Side-chain substitutions in a nanobody against a bacterial STAS domain protein

The starting design is a nanobody modelled against a bacterial STAS domain-containing protein. All structures and outcomes here come from structure prediction, and none has been tested experimentally.

Target: MTMEFATEIVGEKGYIRVNGDLDSEASGEALRKAFNEIFDKGKRTVVLDLSGVQIINSYGIGKVLMCYKRLKAENGVLMVKPLQGFVKEAFELLMLDKLIQIAG

Starting design: DVQLVESGGGLVQPGGSLRLSCAASGFSISTYAMGWFRQAPGKEREFIGAISQLRGRTFYAVSVKGRFTISRDNSKNTLYLQMNSLRPEDTAVYYCAAALLFSRSPDSYDYWGQGTLVTVSS

Predicted complex (target, then binder):
């Protein structure tokens, strides 16, 4: 399955749309790179759109947590949307839906 | 002591059906994502499908979707693979595996069975 990332900055918010699975070291590193593009431009409110993601595992979860921690360290916020299917279940198993803000 | 033991493999004619079992001991399958993989001679281990622990969601490789069905019986601590419409290219050693989080990657699975041989031949 081909992994694709789209980044966009709208005002003070950065958006990352992921299409493909976050279940490999390569896909996790791609997420890190996309995040860095937004973070390095000074944006500290980031919306991670996982609607195109079917499967996430420890590689992907680790990178989402890295994004969360880096933003929190600078009083920013990571929002994730939408949570559905296997991605929602993974977040629930790890209680990440209680830690990371869920966008509408 | 964690153990996964596959059974039910054997020789079957093309078009036939076979049901594999994977009995788990040392842990509850309800707390793990459970997967099936297969390996034909000279090939890498191939993901067949898996079932999630919380809601029993299943995902199948394209090569088997519609023909294979994964199920589990938590009271017997056993995972199943129902294989229908079998073809010679399904010939392989079939493995069950357990992971803390659902994955298609064999590297994410912590526990593996020894495998059971399925031969599809005239």

Residues are numbered sequentially along each chain, not by an antibody scheme. The binder's CDR2 loop lies against target F86, E89, E92 and L93, all in helix. Its CDR3 loop covers target I55, N57 and A90 and reaches an acidic loop carrying D21 and D23. Each design is made from, and compared with, the best so far, called the reference.

The design with S52K is predicted to bind far worse than the start. Binder S52 rests against target F86 and hydrogen-bonds to E89, whereas the lysine variant cannot be placed reliably. Although lysine complements the glutamate's charge, it is probably too long for this space.

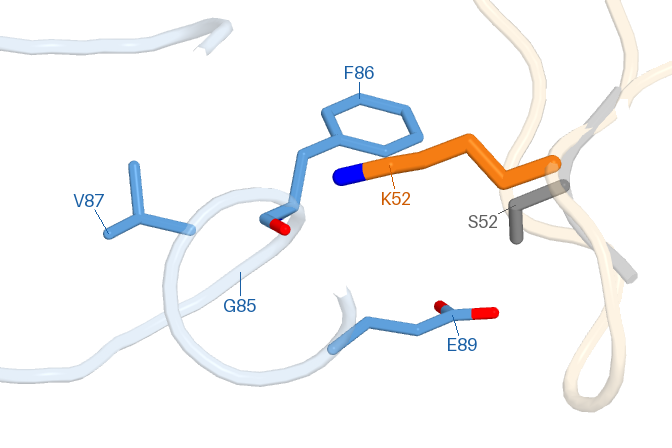
S52K laid onto the reference pose near target F86 and E89, with the old side chain gray, the new one orange and target residues blue. Each close-up shows one of several predicted models, with close polar atoms joined by dashes; a bond that most other predictions lack is treated as absent in the text.

Q53W gives a poorer predicted binder. The glutamine lies against target L93, and with tryptophan the binding mode becomes uncertain. A hydrophobic neighbour may not be enough to accommodate so large a ring.

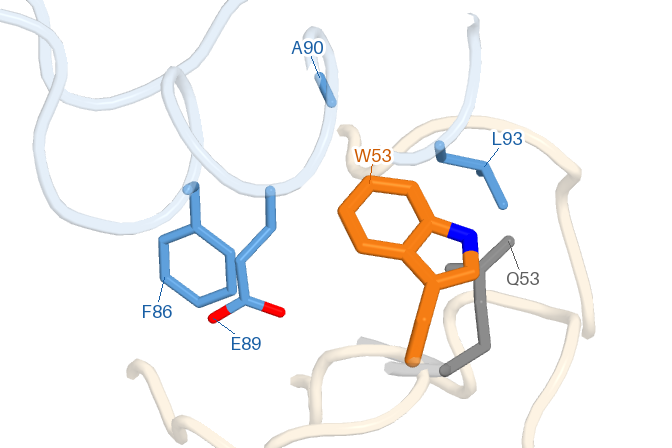
Q53W with target F86, E89, A90 and L93.

T58L+F59W leaves predicted affinity about the same. Binder position 58 only grazes target F86 as either residue, and W59 meets target Q54, I55 and F86 just as phenylalanine does. The extra bulk finds no new partners, binder R104 loses contact with target I55, and neither substitution is kept.

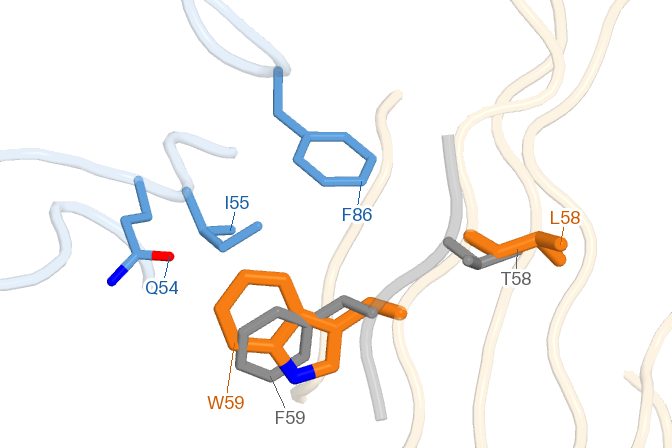
T58L+F59W with target Q54, I55 and F86.

L101K is expected to reduce affinity. The leucine sits against target N57 and A90, and the variant has no dependable pose. A likely reason is the cost of taking a charge out of water when neither partner can neutralize it.

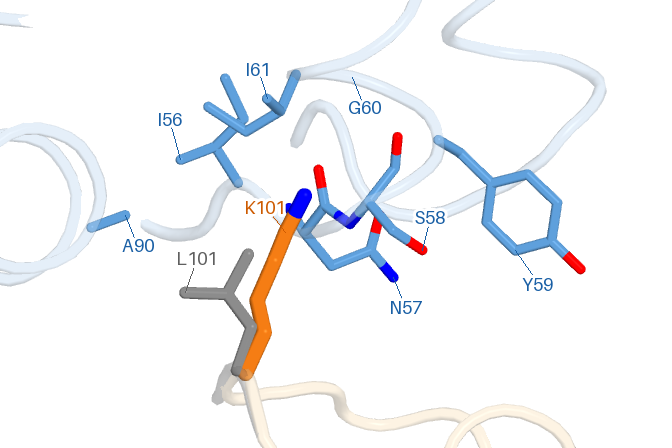
L101K laid onto the reference pose near target N57, I61 and A90.

The F59N design is predicted to bind better and becomes the reference. Asparagine keeps the contact with target F86 but gives up Q54 and I55, and binder R104 loses its salt bridge to target D23. These losses do not explain the gain, though they suggest that an aromatic ring is unnecessary here.

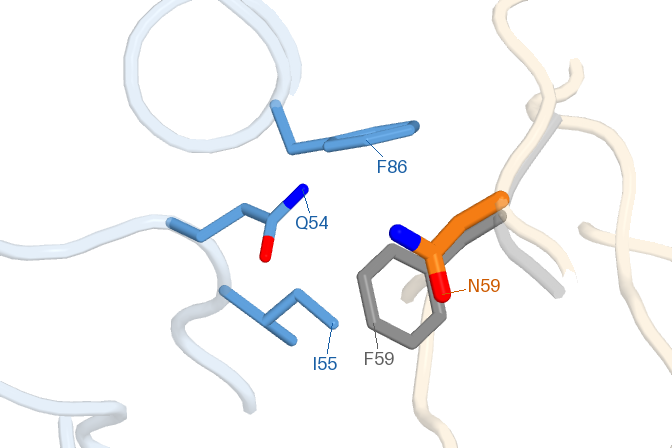
F59N with target Q54, I55 and F86.

With L54F, the nanobody is expected to be a much weaker binder. Binder L54 fits against target E89 and L93, while the phenylalanine variant finds no convincing placement. Both side chains are hydrophobic, so size or shape is the probable difficulty.

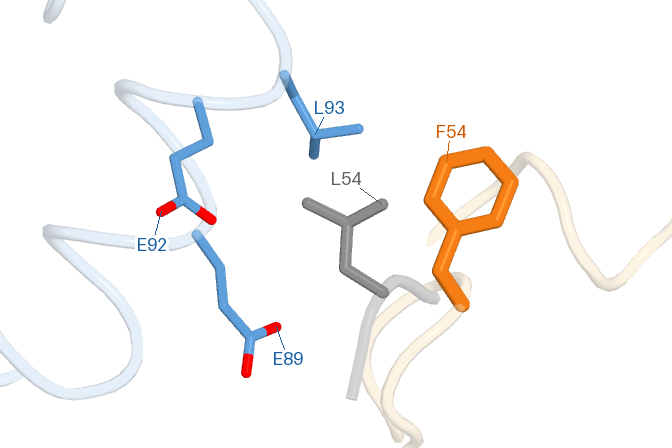
L54F with target E89, E92 and L93.

L54Y is predicted to bind worse, though the drop is smaller than with phenylalanine. Leucine's fit against target E89 and L93 again gives way to an uncertain pose. A flat ring seems a poor replacement for a branched aliphatic chain.

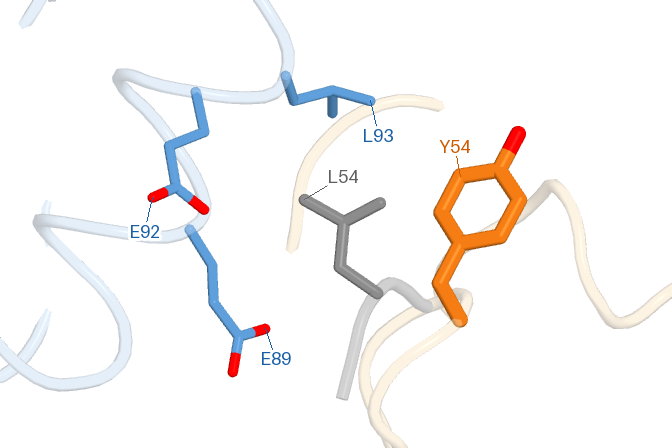
L54Y with target E89, E92 and L93.

L54N+T58M makes a far poorer predicted binder, with no trustworthy model of the complex. Asparagine is close to leucine in size but polar, which may spoil the packing against target L93. Binder T58 only brushes target F86, so position 54 is the likelier cause, but the pair does not separate the effects.

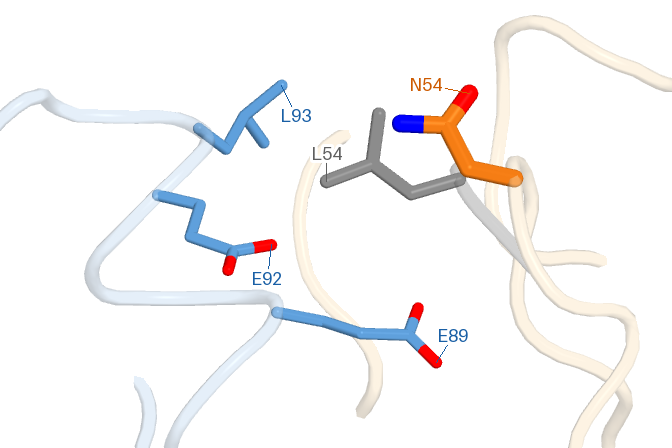
L54N with target E89, E92 and L93.

R104E is expected to reduce affinity sharply. The arginine lies on target I55 in the reference, and in the starting model it also pairs with D21 and D23. The variant cannot be docked with confidence, plausibly because this acidic loop repels glutamate.

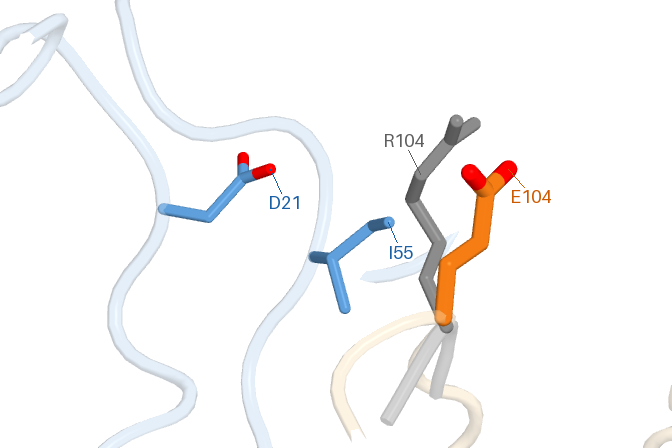
R104E with target D21 and I55.

The T58Y design is expected to be a weaker binder. Tyrosine, like threonine, hardly reaches target F86, and binder L54 gains a backbone hydrogen bond to target E89. The contacts leave the decline unexplained.

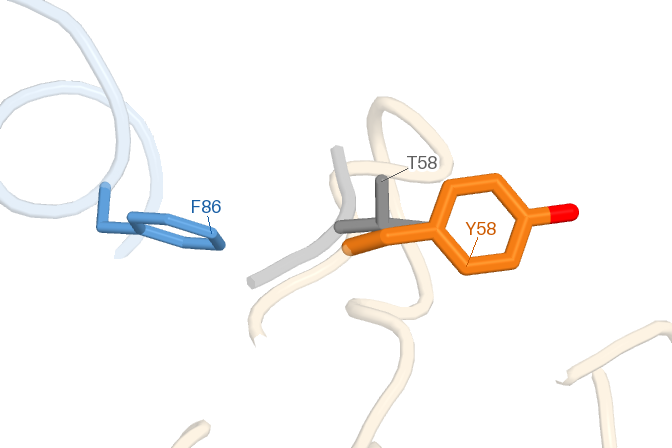
T58Y with target F86.

L101F+S108T is expected to enhance affinity, and both substitutions join F59N in the reference. Binder F101 keeps leucine's contacts with target N57 and A90 and adds S58, I61, L93 and L94, apparently filling a largely hydrophobic pocket. Binder position 108 trades a hydrogen bond to target N57 for packing against Y59. Nearby, binder S105 gains a hydrogen bond to the backbone of target D23, and binder D107 gains one to target Y59. Either substitution, or both, could account for the improvement.

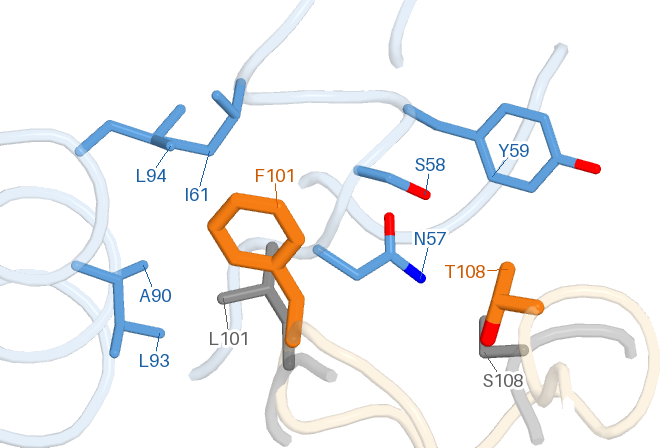
L101F+S108T with target N57, S58, Y59, I61, A90, L93 and L94.

The design carrying R57G+F101N is predicted to bind far worse, and its pose is unresolved. In the reference, binder R57 lies over target G85 and F86 and forms a salt bridge with E89. Glycine has no side chain to do this, and asparagine at binder position 101 is small and polar for the pocket around target I61 and L94. Both losses may contribute.

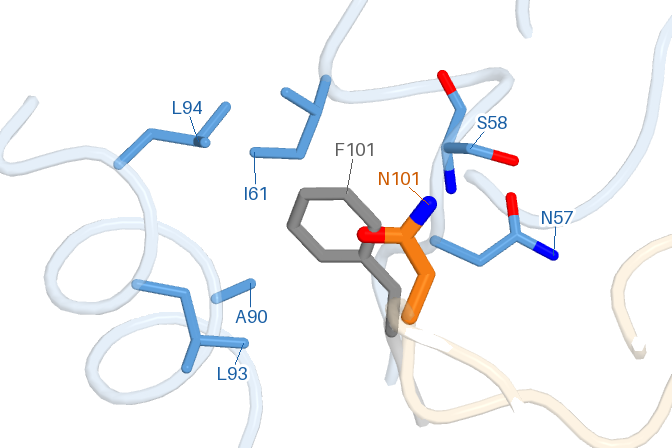
F101N laid onto the reference pose near target N57, I61, A90, L93 and L94.

F101M+F102H yields a poorer predicted binder. Methionine retains target N57, I61, A90 and L94 but misses S58 and L93. Histidine touches target I55 and F86 as binder F102 does, but brings polar atoms to these nonpolar partners. Looser filling and a poorer chemical match are both plausible causes.

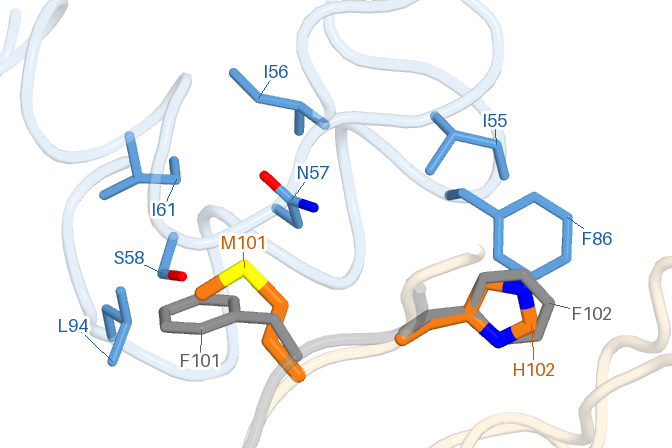
F101M+F102H with target I55, N57, S58, I61, F86 and L94.

R57L+S105Y is expected to reduce affinity. Leucine still covers target G85 and F86 but cannot form the salt bridge to E89, and tyrosine rests on target D23 without serine's hydrogen bond to its backbone. Binder D107 also stops packing against target Y59, while binder R55 comes near the like charge of target K88. The lost polar pairings may matter, though neither is tested alone.

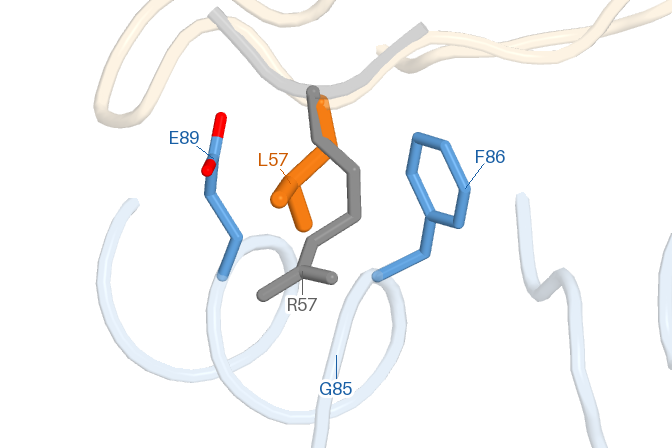
R57L with target G85, F86 and E89.

With R57N+F102L, the nanobody is predicted to bind worse. The new asparagine keeps target F86 but loses G85 and the E89 salt bridge, while leucine meets target I55 and F86 with a smaller surface than phenylalanine offers. Binder N59 picks up target I55, and binder D107 loses its packing on target Y59. The result is consistent with a role for the arginine's charge, the ring, or both.

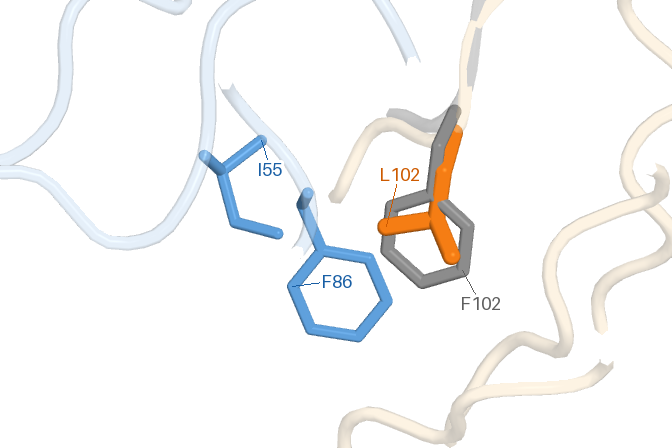
F102L with target I55 and F86.

L100F gives a better predicted binder and is carried into the reference. Leucine only skims target L93, whereas phenylalanine settles against both L93 and L94. The longer reach of the ring probably extends the hydrophobic contact that binder F101 makes with the same leucines.

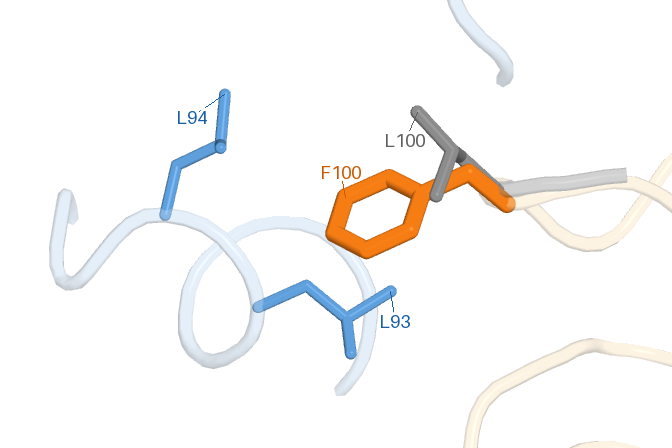
L100F with target L93 and L94.

The L54T design is expected to be a weaker binder. Threonine hydrogen-bonds to target E89 but loses leucine's packing against E89 and L93, and binder R55 approaches the positive charge of target K88. The new bond apparently does not repay these costs.

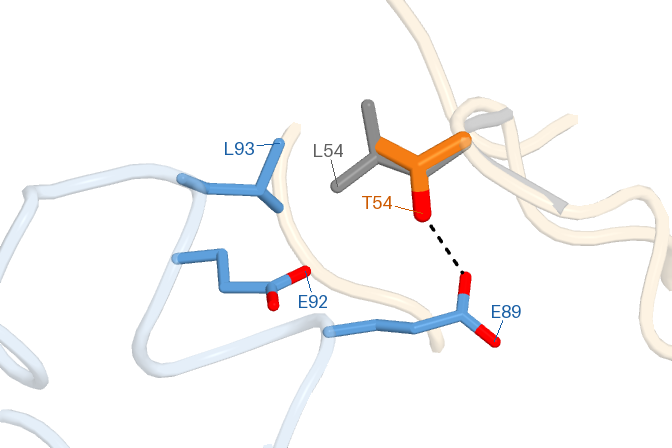
L54T with target E89, E92 and L93.

The best design overall is F59N+L100F+L101F+S108T. It has a confidently modelled interface and is predicted to bind far better than the start.

Final design: DVQLVESGGGLVQPGGSLRLSCAASGFSISTYAMGWFRQAPGKEREFIGAISQLRGRTNYAVSVKGRFTISRDNSKNTLYLQMNSLRPEDTAVYYCAAAFFFSRSPDTYDYWGQGTLVTVSS

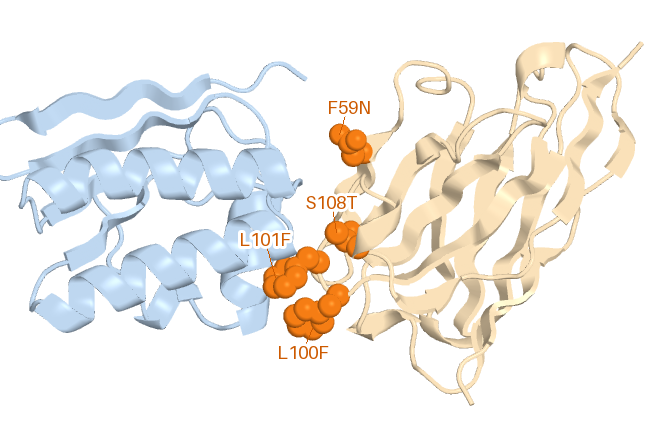
The final complex, with the target pale blue, the binder pale orange and the side chains of F59N+L100F+L101F+S108T as orange spheres.

Against this target, the predictions favor a run of phenylalanines in CDR3: binder F100 on target L93 and L94, binder F101 in the pocket by target I61 and A90, and binder F102 on target I55 and F86. Only the ring at position 100 is tested by itself. Around this core they favor matched polar groups, with binder R104 facing target D21 and D23, binder S103 and S105 making hydrogen bonds, and binder D107 and T108 against target Y59. In CDR2, the preferred binder residues are a small S52, Q53, an aliphatic L54 and a compact N59, with R55 and R57 paired to target E92 and E89 respectively.

On the binder, the predictions argue against lysine at 52 or 101, tryptophan at 53, aromatic or small polar residues at 54, and a negative charge at 104. Enlarging position 58 shows no benefit. Added bulk is favored where it reaches more of the hydrophobic surface around target I61, L93 and L94 from CDR3.